# Reshaping a minibinder for DNA protection during starvation protein 1

A tyrosine stands out among the many aspartates and glutamates at this site on DNA protection during starvation protein 1. A 75-residue minibinder lays two helices across that surface. All structures and outcomes here come from computation, and none has been measured in the laboratory.

Target sequence: MSKTVEKLNLYLANLNVLYRKVQNYHWNIVGAGFFAVHEKLEEYYDAINEQIDDVAERILSIGGRPLGTLKDYLEITTIKEAENKEISIPEAVADVKKEFEAMLKLAKEVKEAADEENDYGTSALVDEYISTYEKNLWMLNAYLK

Starting binder: DNPFQRFARRLYRDYLDQLQRVLRAYLRAIGRAAAPGNIPAVIELVFLLAHRFRKVRALLGRRLAKGYRRWVASQ

A model of the two together, with the target as the first chain:
Amino acid sequence: MSKTVEKLNLYLANLNVLYRKVQNYHWNIVGAGFFAVHEKLEEYYDAINEQIDDVAERILSIGGRPLGTLKDYLEITTIKEAENKEISIPEAVADVKKEFEAMLKLAKEVKEAADEENDYGTSALVDEYISTYEKNLWMLNAYLK
Amino acid sequence: DNPFQRFARRLYRDYLDQLQRVLRAYLRAIGRAAAPGNIPAVIELVFLLAHRFRKVRALLGRRLAKGYRRWVASQ
Repeated sequence: MSKTVEKLNLYLANLNVLYRKVQNYHWNIVGAGFFAVHEKLEEYYDAINEQIDDVAERILSIGGRPLGTLKDYLEITTIKEAENKEISIPEAVADVKKEFEAMLKLAKEVKEAADEENDYGTSALVDEYISTYEKNLWMLNAYLK
Repeated sequence: DNPFQRFARRLYRDYLDQLQRVLRAYLRAIGRAAAPGNIPAVIELVFLLAHRFRKVRALLGRRLAKGYRRWVASQ
């Protein structure tokens, strides 16, 4: 199994768990700014869902087998699931920022593996994600001050 | 503007921004791959770029449709 496929599967597992986590916050946040943050979290998990499909298809395209079950995702993920209870908006946004920082770091690791293997297609895909995380983190930092 | 028109304009701006990010990423990869013996890799990247554009446009369409249905439901 290539190093790129191995790292893409970890990335895919994290995407699947993070999708659920961001949607959990979308349901459970309380506090000032609710309407805007409620909508923004939905936009985030919709974008995460698009990455899930793109990453799984990339793994297939380079001859790998994408992980495909919740059990598989939970076995390797480095994302801690959210508790299913009310959470304040500052706490939820701070945690989303932390998770996007972790995902940015992992995307860069995927890029390093892809570049070492001359996998230009994977490199381009994660470059797109890297720049999107950087923009999202700038905005989350501005929100948090 | 009504609330849906404002929403649609924001989505379209975000869509154009995302297209630019996709283009930059794939042109960078094309530049790295470009060499006399590497024409198939460049061709693959052009097809991957076109595919990414289609996916980004599809997302805009789905978001517009969802927002429109919500706006109508709120009337």

At the outset, binder A33, A41 and L45 surround the tyrosine, target Y120. Along binder helix 1, V22, A25, Y26 and A29 cover target A124, D127 and E128. Helix 2 presents lysines and arginines to an acidic strip running from target E42 to D54.

Every substitution is made in the binder. Each round is compared with the working design, meaning the best so far, which is initially the starting binder.

## Round 1: K55→R

K55→R makes predicted binding much weaker. The lysine on helix 2 forms salt bridges with target D53 and D54, whereas the variant cannot be placed reliably. Arginine keeps the charge, so its broader tip may be the difficulty.

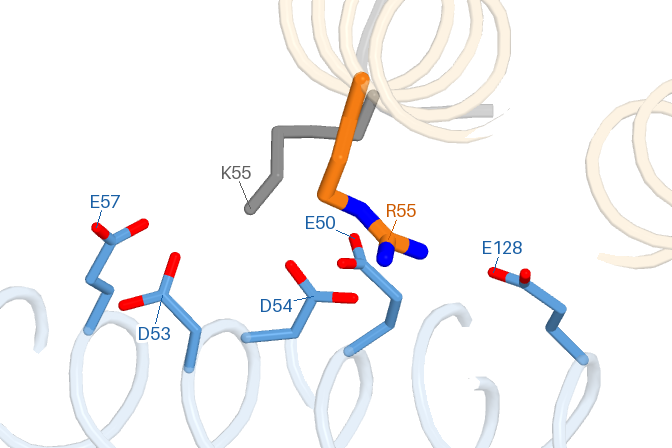
K55→R overlaid on the earlier pose, with the old side chain gray, the new one orange and target residues, including D53 and D54, blue. In every panel, a dashed line is a polar contact in that particular model; the text counts only contacts that most of the models share.

## Round 2: A25→W

For the A25→W variant, predicted binding deteriorates sharply. Tryptophan keeps alanine's contacts with target D127 and E128 and adds S131. However, binder R28 loses its salt bridge to target D127, and binder A29 leaves target A124, suggesting that the large ring props helix 1 away from the surface.

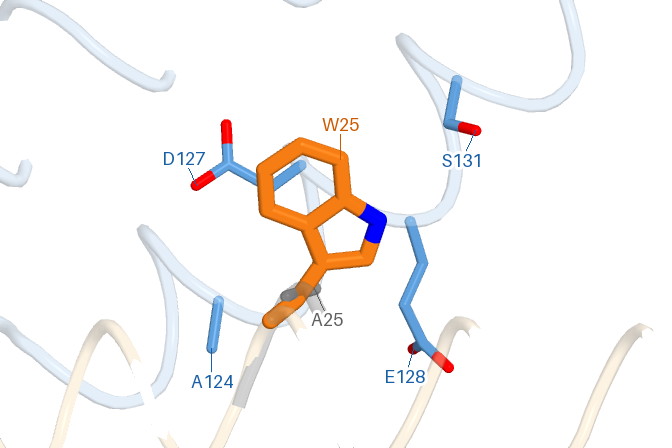
A25→W beside target A124, D127, E128 and S131.

## Round 3: K55→R and L60→R

K55→R with L60→R raises a flag for a large predicted affinity loss. The lysine that pairs with target D53 and D54 is again replaced, while L60, also on helix 2, has no lasting target contact. No dependable pose emerges, and round 1 suggests that K55→R is enough to account for this.

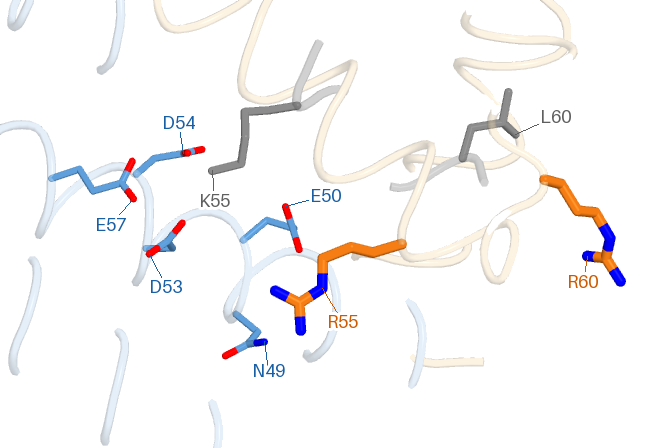
K55→R and L60→R on the earlier pose, with target E50, D53 and D54.

## Round 4: F7→P and A33→Y

Together, F7→P and A33→Y make modelled binding much weaker. F7 only grazes target E39, and A33 rests against target Y120; the variant's placement is uncertain. Proline could disturb helix 1 and tyrosine could crowd Y120, but their effects cannot be separated.

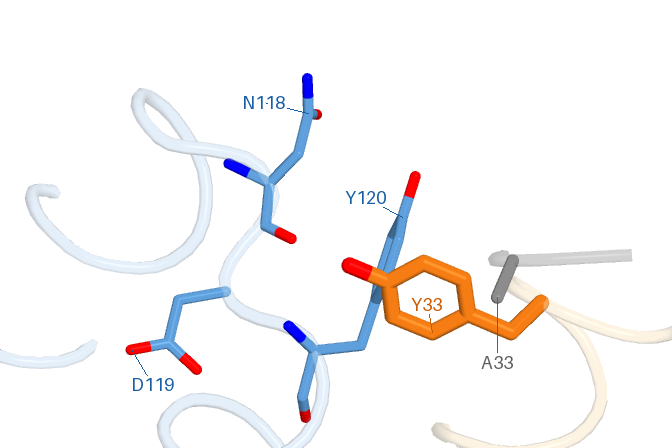
A33→Y on the earlier pose, near target N118, D119 and Y120.

## Round 5: V22→H and L45→K

With V22→H and L45→K, binding is expected to deteriorate greatly. V22 originally lies against target E128 and L45 against target Y120. Both hydrophobic side chains become polar, which may make them costlier to bury, and no clear binding arrangement remains.

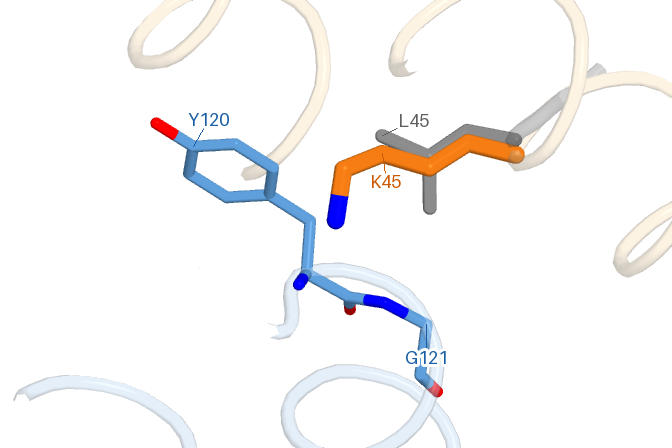
L45→K on the earlier pose, beside target Y120 and G121.

## Round 6: A33→S and L48→V

The flag on A33→S with L48→V is a steep drop in computed affinity. Serine puts a hydroxyl where alanine meets target Y120. Valine, a poorer helix former, replaces a helix 2 leucine that brushes target R58 and G121. Either could explain why the variant finds no settled position.

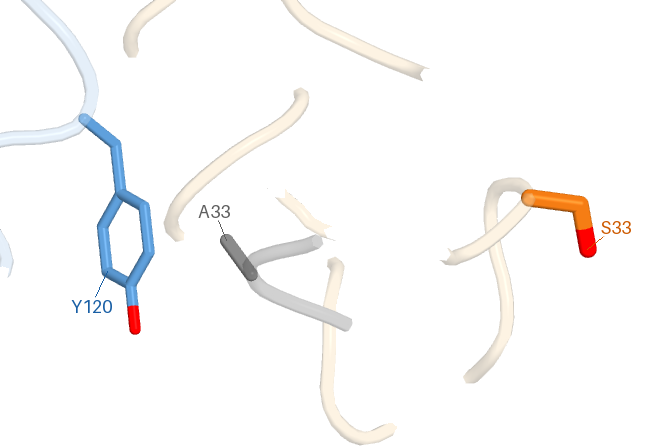
A33→S on the earlier pose, next to target Y120.

## Round 7: R63→V

R63→V makes predicted binding far weaker. The arginine reaches from helix 2 to hydrogen-bond with the backbone of target E43. Valine's side chain cannot make that bond, a plausible reason why the complex becomes poorly defined.

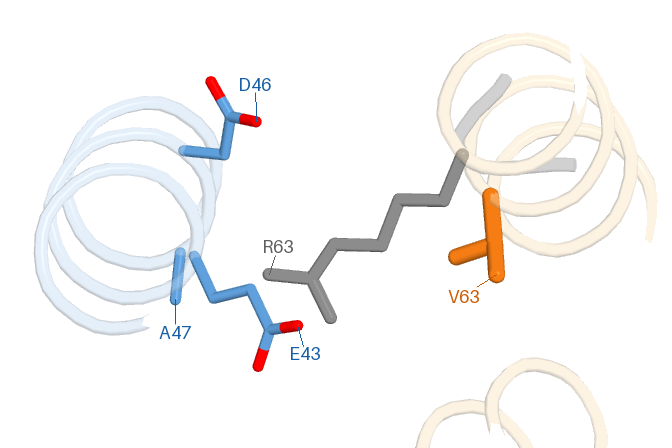
R63→V on the earlier pose, with target E43, D46 and A47.

## Round 8: V22→Y and L45→R

For the variant with V22→Y and L45→R, modelled binding deteriorates severely. A bulky ring replaces the valine against target E128, and a charge replaces the leucine against target Y120. As in round 5, the pose is unreliable and neither substitution can be singled out.

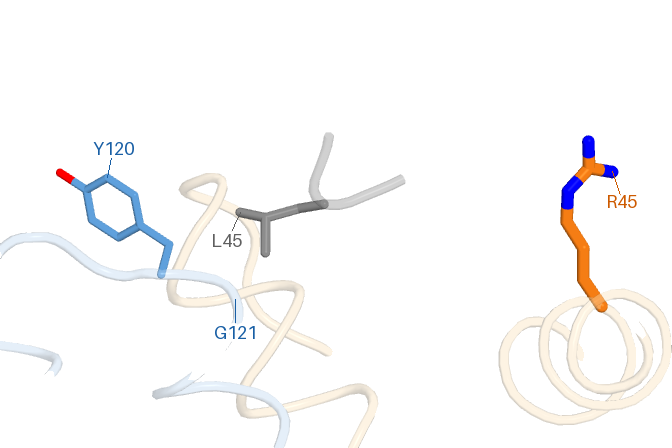
L45→R on the earlier pose, near target Y120 and G121.

## Round 9: A33→M

A33→M is flagged for a large predicted affinity loss. Methionine still touches target Y120, but binder A29 and R32 lose their packing against target A124 and D115, respectively. Binder R28 also approaches the like-charged target K111. The longer side chain seems to displace this end of helix 1.

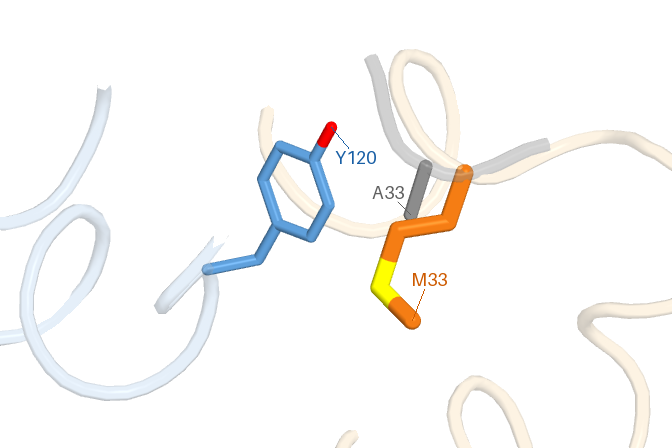
A33→M against target Y120.

## Round 10: L48→W

L48→W makes computed binding much weaker. Leucine only skims target R58 and G121, yet tryptophan leaves the binder without a trustworthy pose. A light contact need not mean that there is room for a large ring.

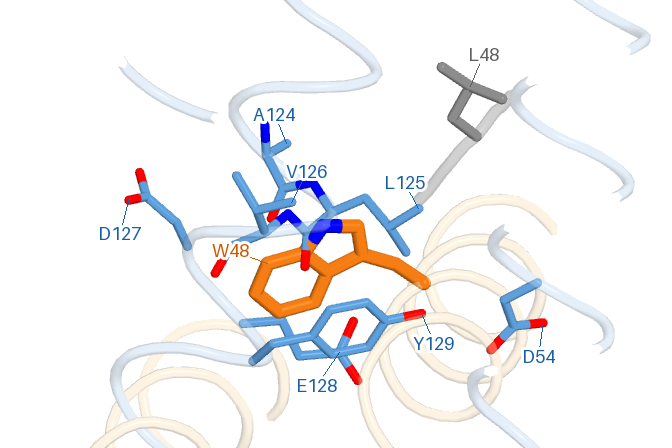
L48→W on the earlier pose, with target D54, A124, L125 and E128.

## Round 11: R52→L

For the R52→L variant, predicted binding falls steeply. The helix 2 arginine bridges target D54 and E128, and the leucine variant has no well-defined placement. Leaving both carboxylates without this positive partner is probably costly.

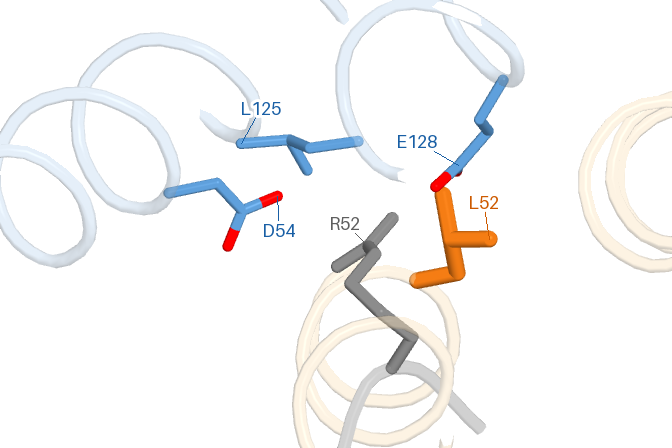
R52→L on the earlier pose, among target D54, L125 and E128.

## Round 12: L45→F

The flag on L45→F is a major loss of modelled affinity. Leucine nestles against target Y120, while the phenylalanine variant cannot be positioned with confidence. Both are hydrophobic, so leucine's size and shape appear to matter too.

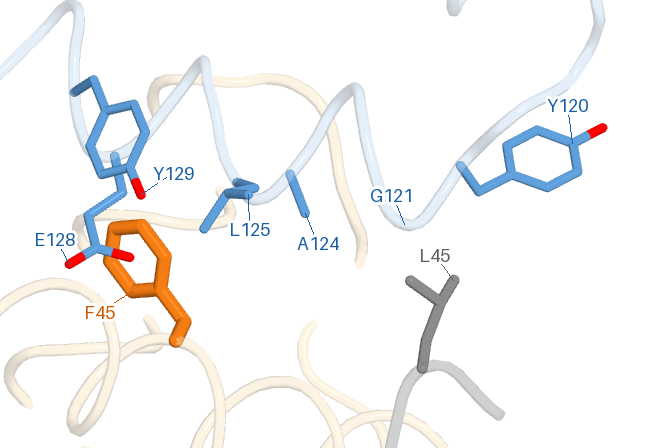
L45→F on the earlier pose, near target Y120, G121, A124 and L125.

## Round 13: R32→Y and A33→V

R32→Y with A33→V makes predicted binding far weaker. Tyrosine removes a positive charge near target K111 but cannot keep arginine's salt bridge to target D115. Valine adds bulk where helix 1 meets target Y120. Either may underlie the uncertain pose, and the starting binder is still the working design.

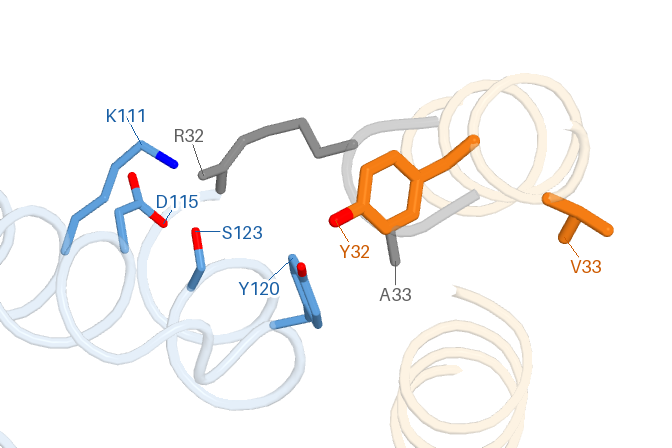
R32→Y and A33→V on the earlier pose, with target K111, D115, Y120 and S123.

## Round 14: R52→K and R70→H

With R52→K and R70→H, predicted binding improves. Lysine retains the salt bridges to target D54 and E128. Near the end of helix 2, histidine gives up arginine's bridge to target E42 and finds no stable partner, while binder K66 loses its bridge to target D46. These contacts do not explain the gain. Both substitutions enter the working design.

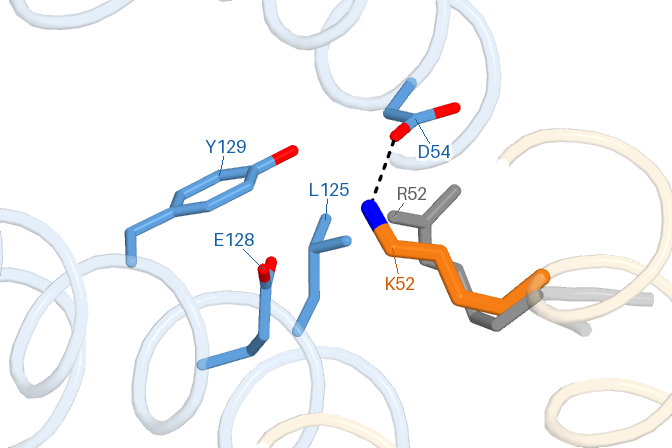
R52→K among target D54, L125, E128 and Y129.

## Round 15: R21→Q and A29→Q

R21→Q with A29→Q is flagged for a predicted affinity loss. In the working design, R21 touches target S131, hydrogen-bonds to T132 and lies near the like-charged K135; glutamine keeps only the hydrogen bond. Binder Q29 retains alanine's contact with target A124 and adds hydrogen bonds to S123 and D127.

Meanwhile, binder A25 loses target A124 and binder R32 loses its hydrogen bond to target S123. The new bonds may come at the expense of the existing fit, though neither substitution is isolated. Both are discarded.

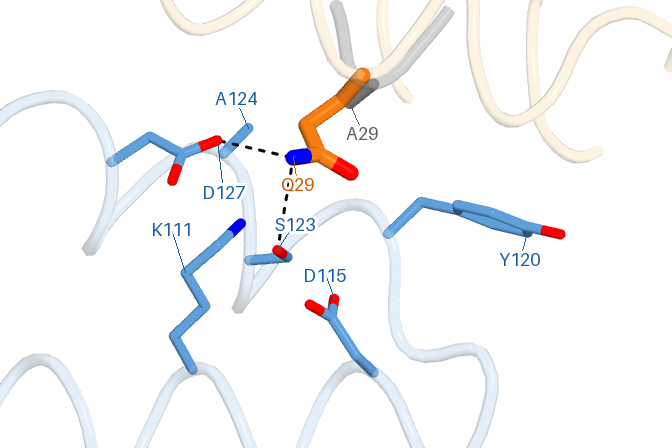
A29→Q near target S123, A124 and D127.

## Round 16: H51→E

H51→E makes predicted binding stronger. Histidine makes only glancing contact with target E57, and glutamate has no persistent target partner. However, binder K55 gains a salt bridge to E57. The benefit may be indirect, with E51 helping to orient that lysine one turn along helix 2. E51 joins the working design.

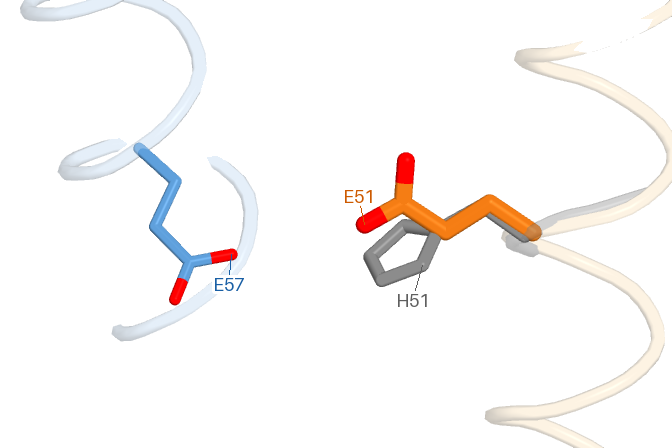
H51→E beside target E57.

## Round 17: K66→P

For the K66→P variant, modelled binding deteriorates sharply. The salt bridge to target E42 disappears, and binder R63 loses its hold on target E43. Proline probably distorts helix 2 as well as removing a charge. Although binder A41 regains contact with target Y120, the working design keeps K66.

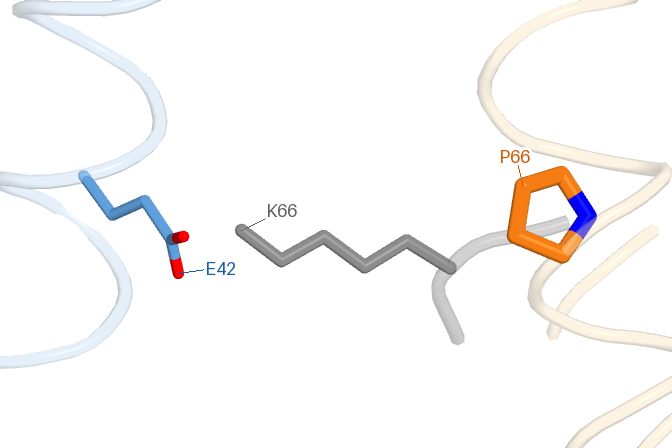
K66→P near target E42.

## Round 18: K52→R

The flag on K52→R is a large predicted affinity loss. Both side chains bridge target D54 and E128, so the contacts offer no explanation; lysine's smaller tip may simply fit better. This reversal isolates position 52 and suggests that lysine contributes to the gain in round 14. K52 stays.

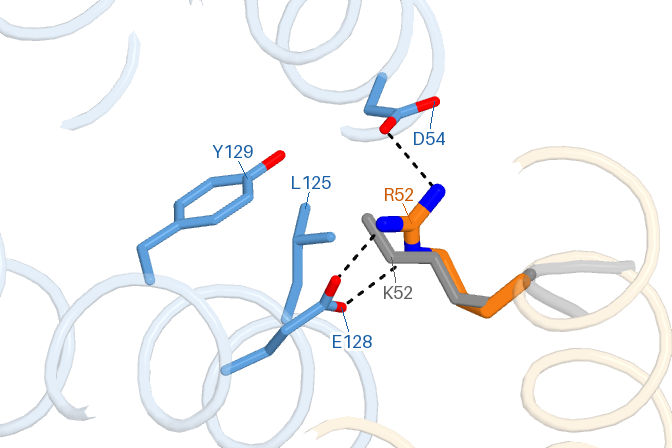
K52→R among target D54, L125, E128 and Y129.

## The resulting design

The best design carries H51→E, R52→K and R70→H. Its modelled interface is well defined, and it is predicted to bind far better than the starting binder.

Final binder: DNPFQRFARRLYRDYLDQLQRVLRAYLRAIGRAAAPGNIPAVIELVFLLAEKFRKVRALLGRRLAKGYRHWVASQ

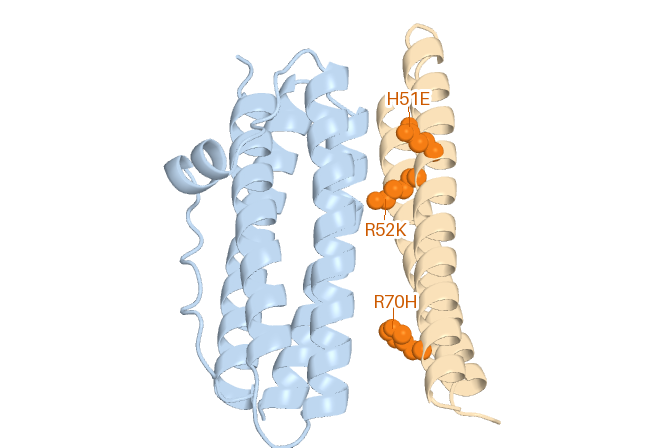
The final complex, with the target pale blue, the binder pale orange and the substituted E51, K52 and H70 side chains as orange spheres.

## What this target wants from a binder

The predictions favor positive side chains along the acidic strip. Binder K52 pairs with target D54 and E128, and binder K55 with target D53, D54 and E57, with lysine strongly preferred to arginine at both positions. Binder R62, R63 and K66 extend the interface to target E50, E43 and E42. Glutamate is favored over histidine at binder position 51, perhaps as support for K55, while the salt bridge from position 70 appears dispensable.

Elsewhere, the predictions favor compact nonpolar contacts: binder A33 and L45 against target Y120, and binder A25 against target A124, D127 and E128. Salt bridges from binder R10, D17, R28 and R32 line helix 1, although none of these residues is tested alone.

The models argue against extra bulk at binder positions 25, 33, 45 and 48, hydrophobic replacements at 52 and 63, and proline at 66. Judge any added contact by what happens to its neighbors, since a side chain that touches more of the target can still lower predicted affinity.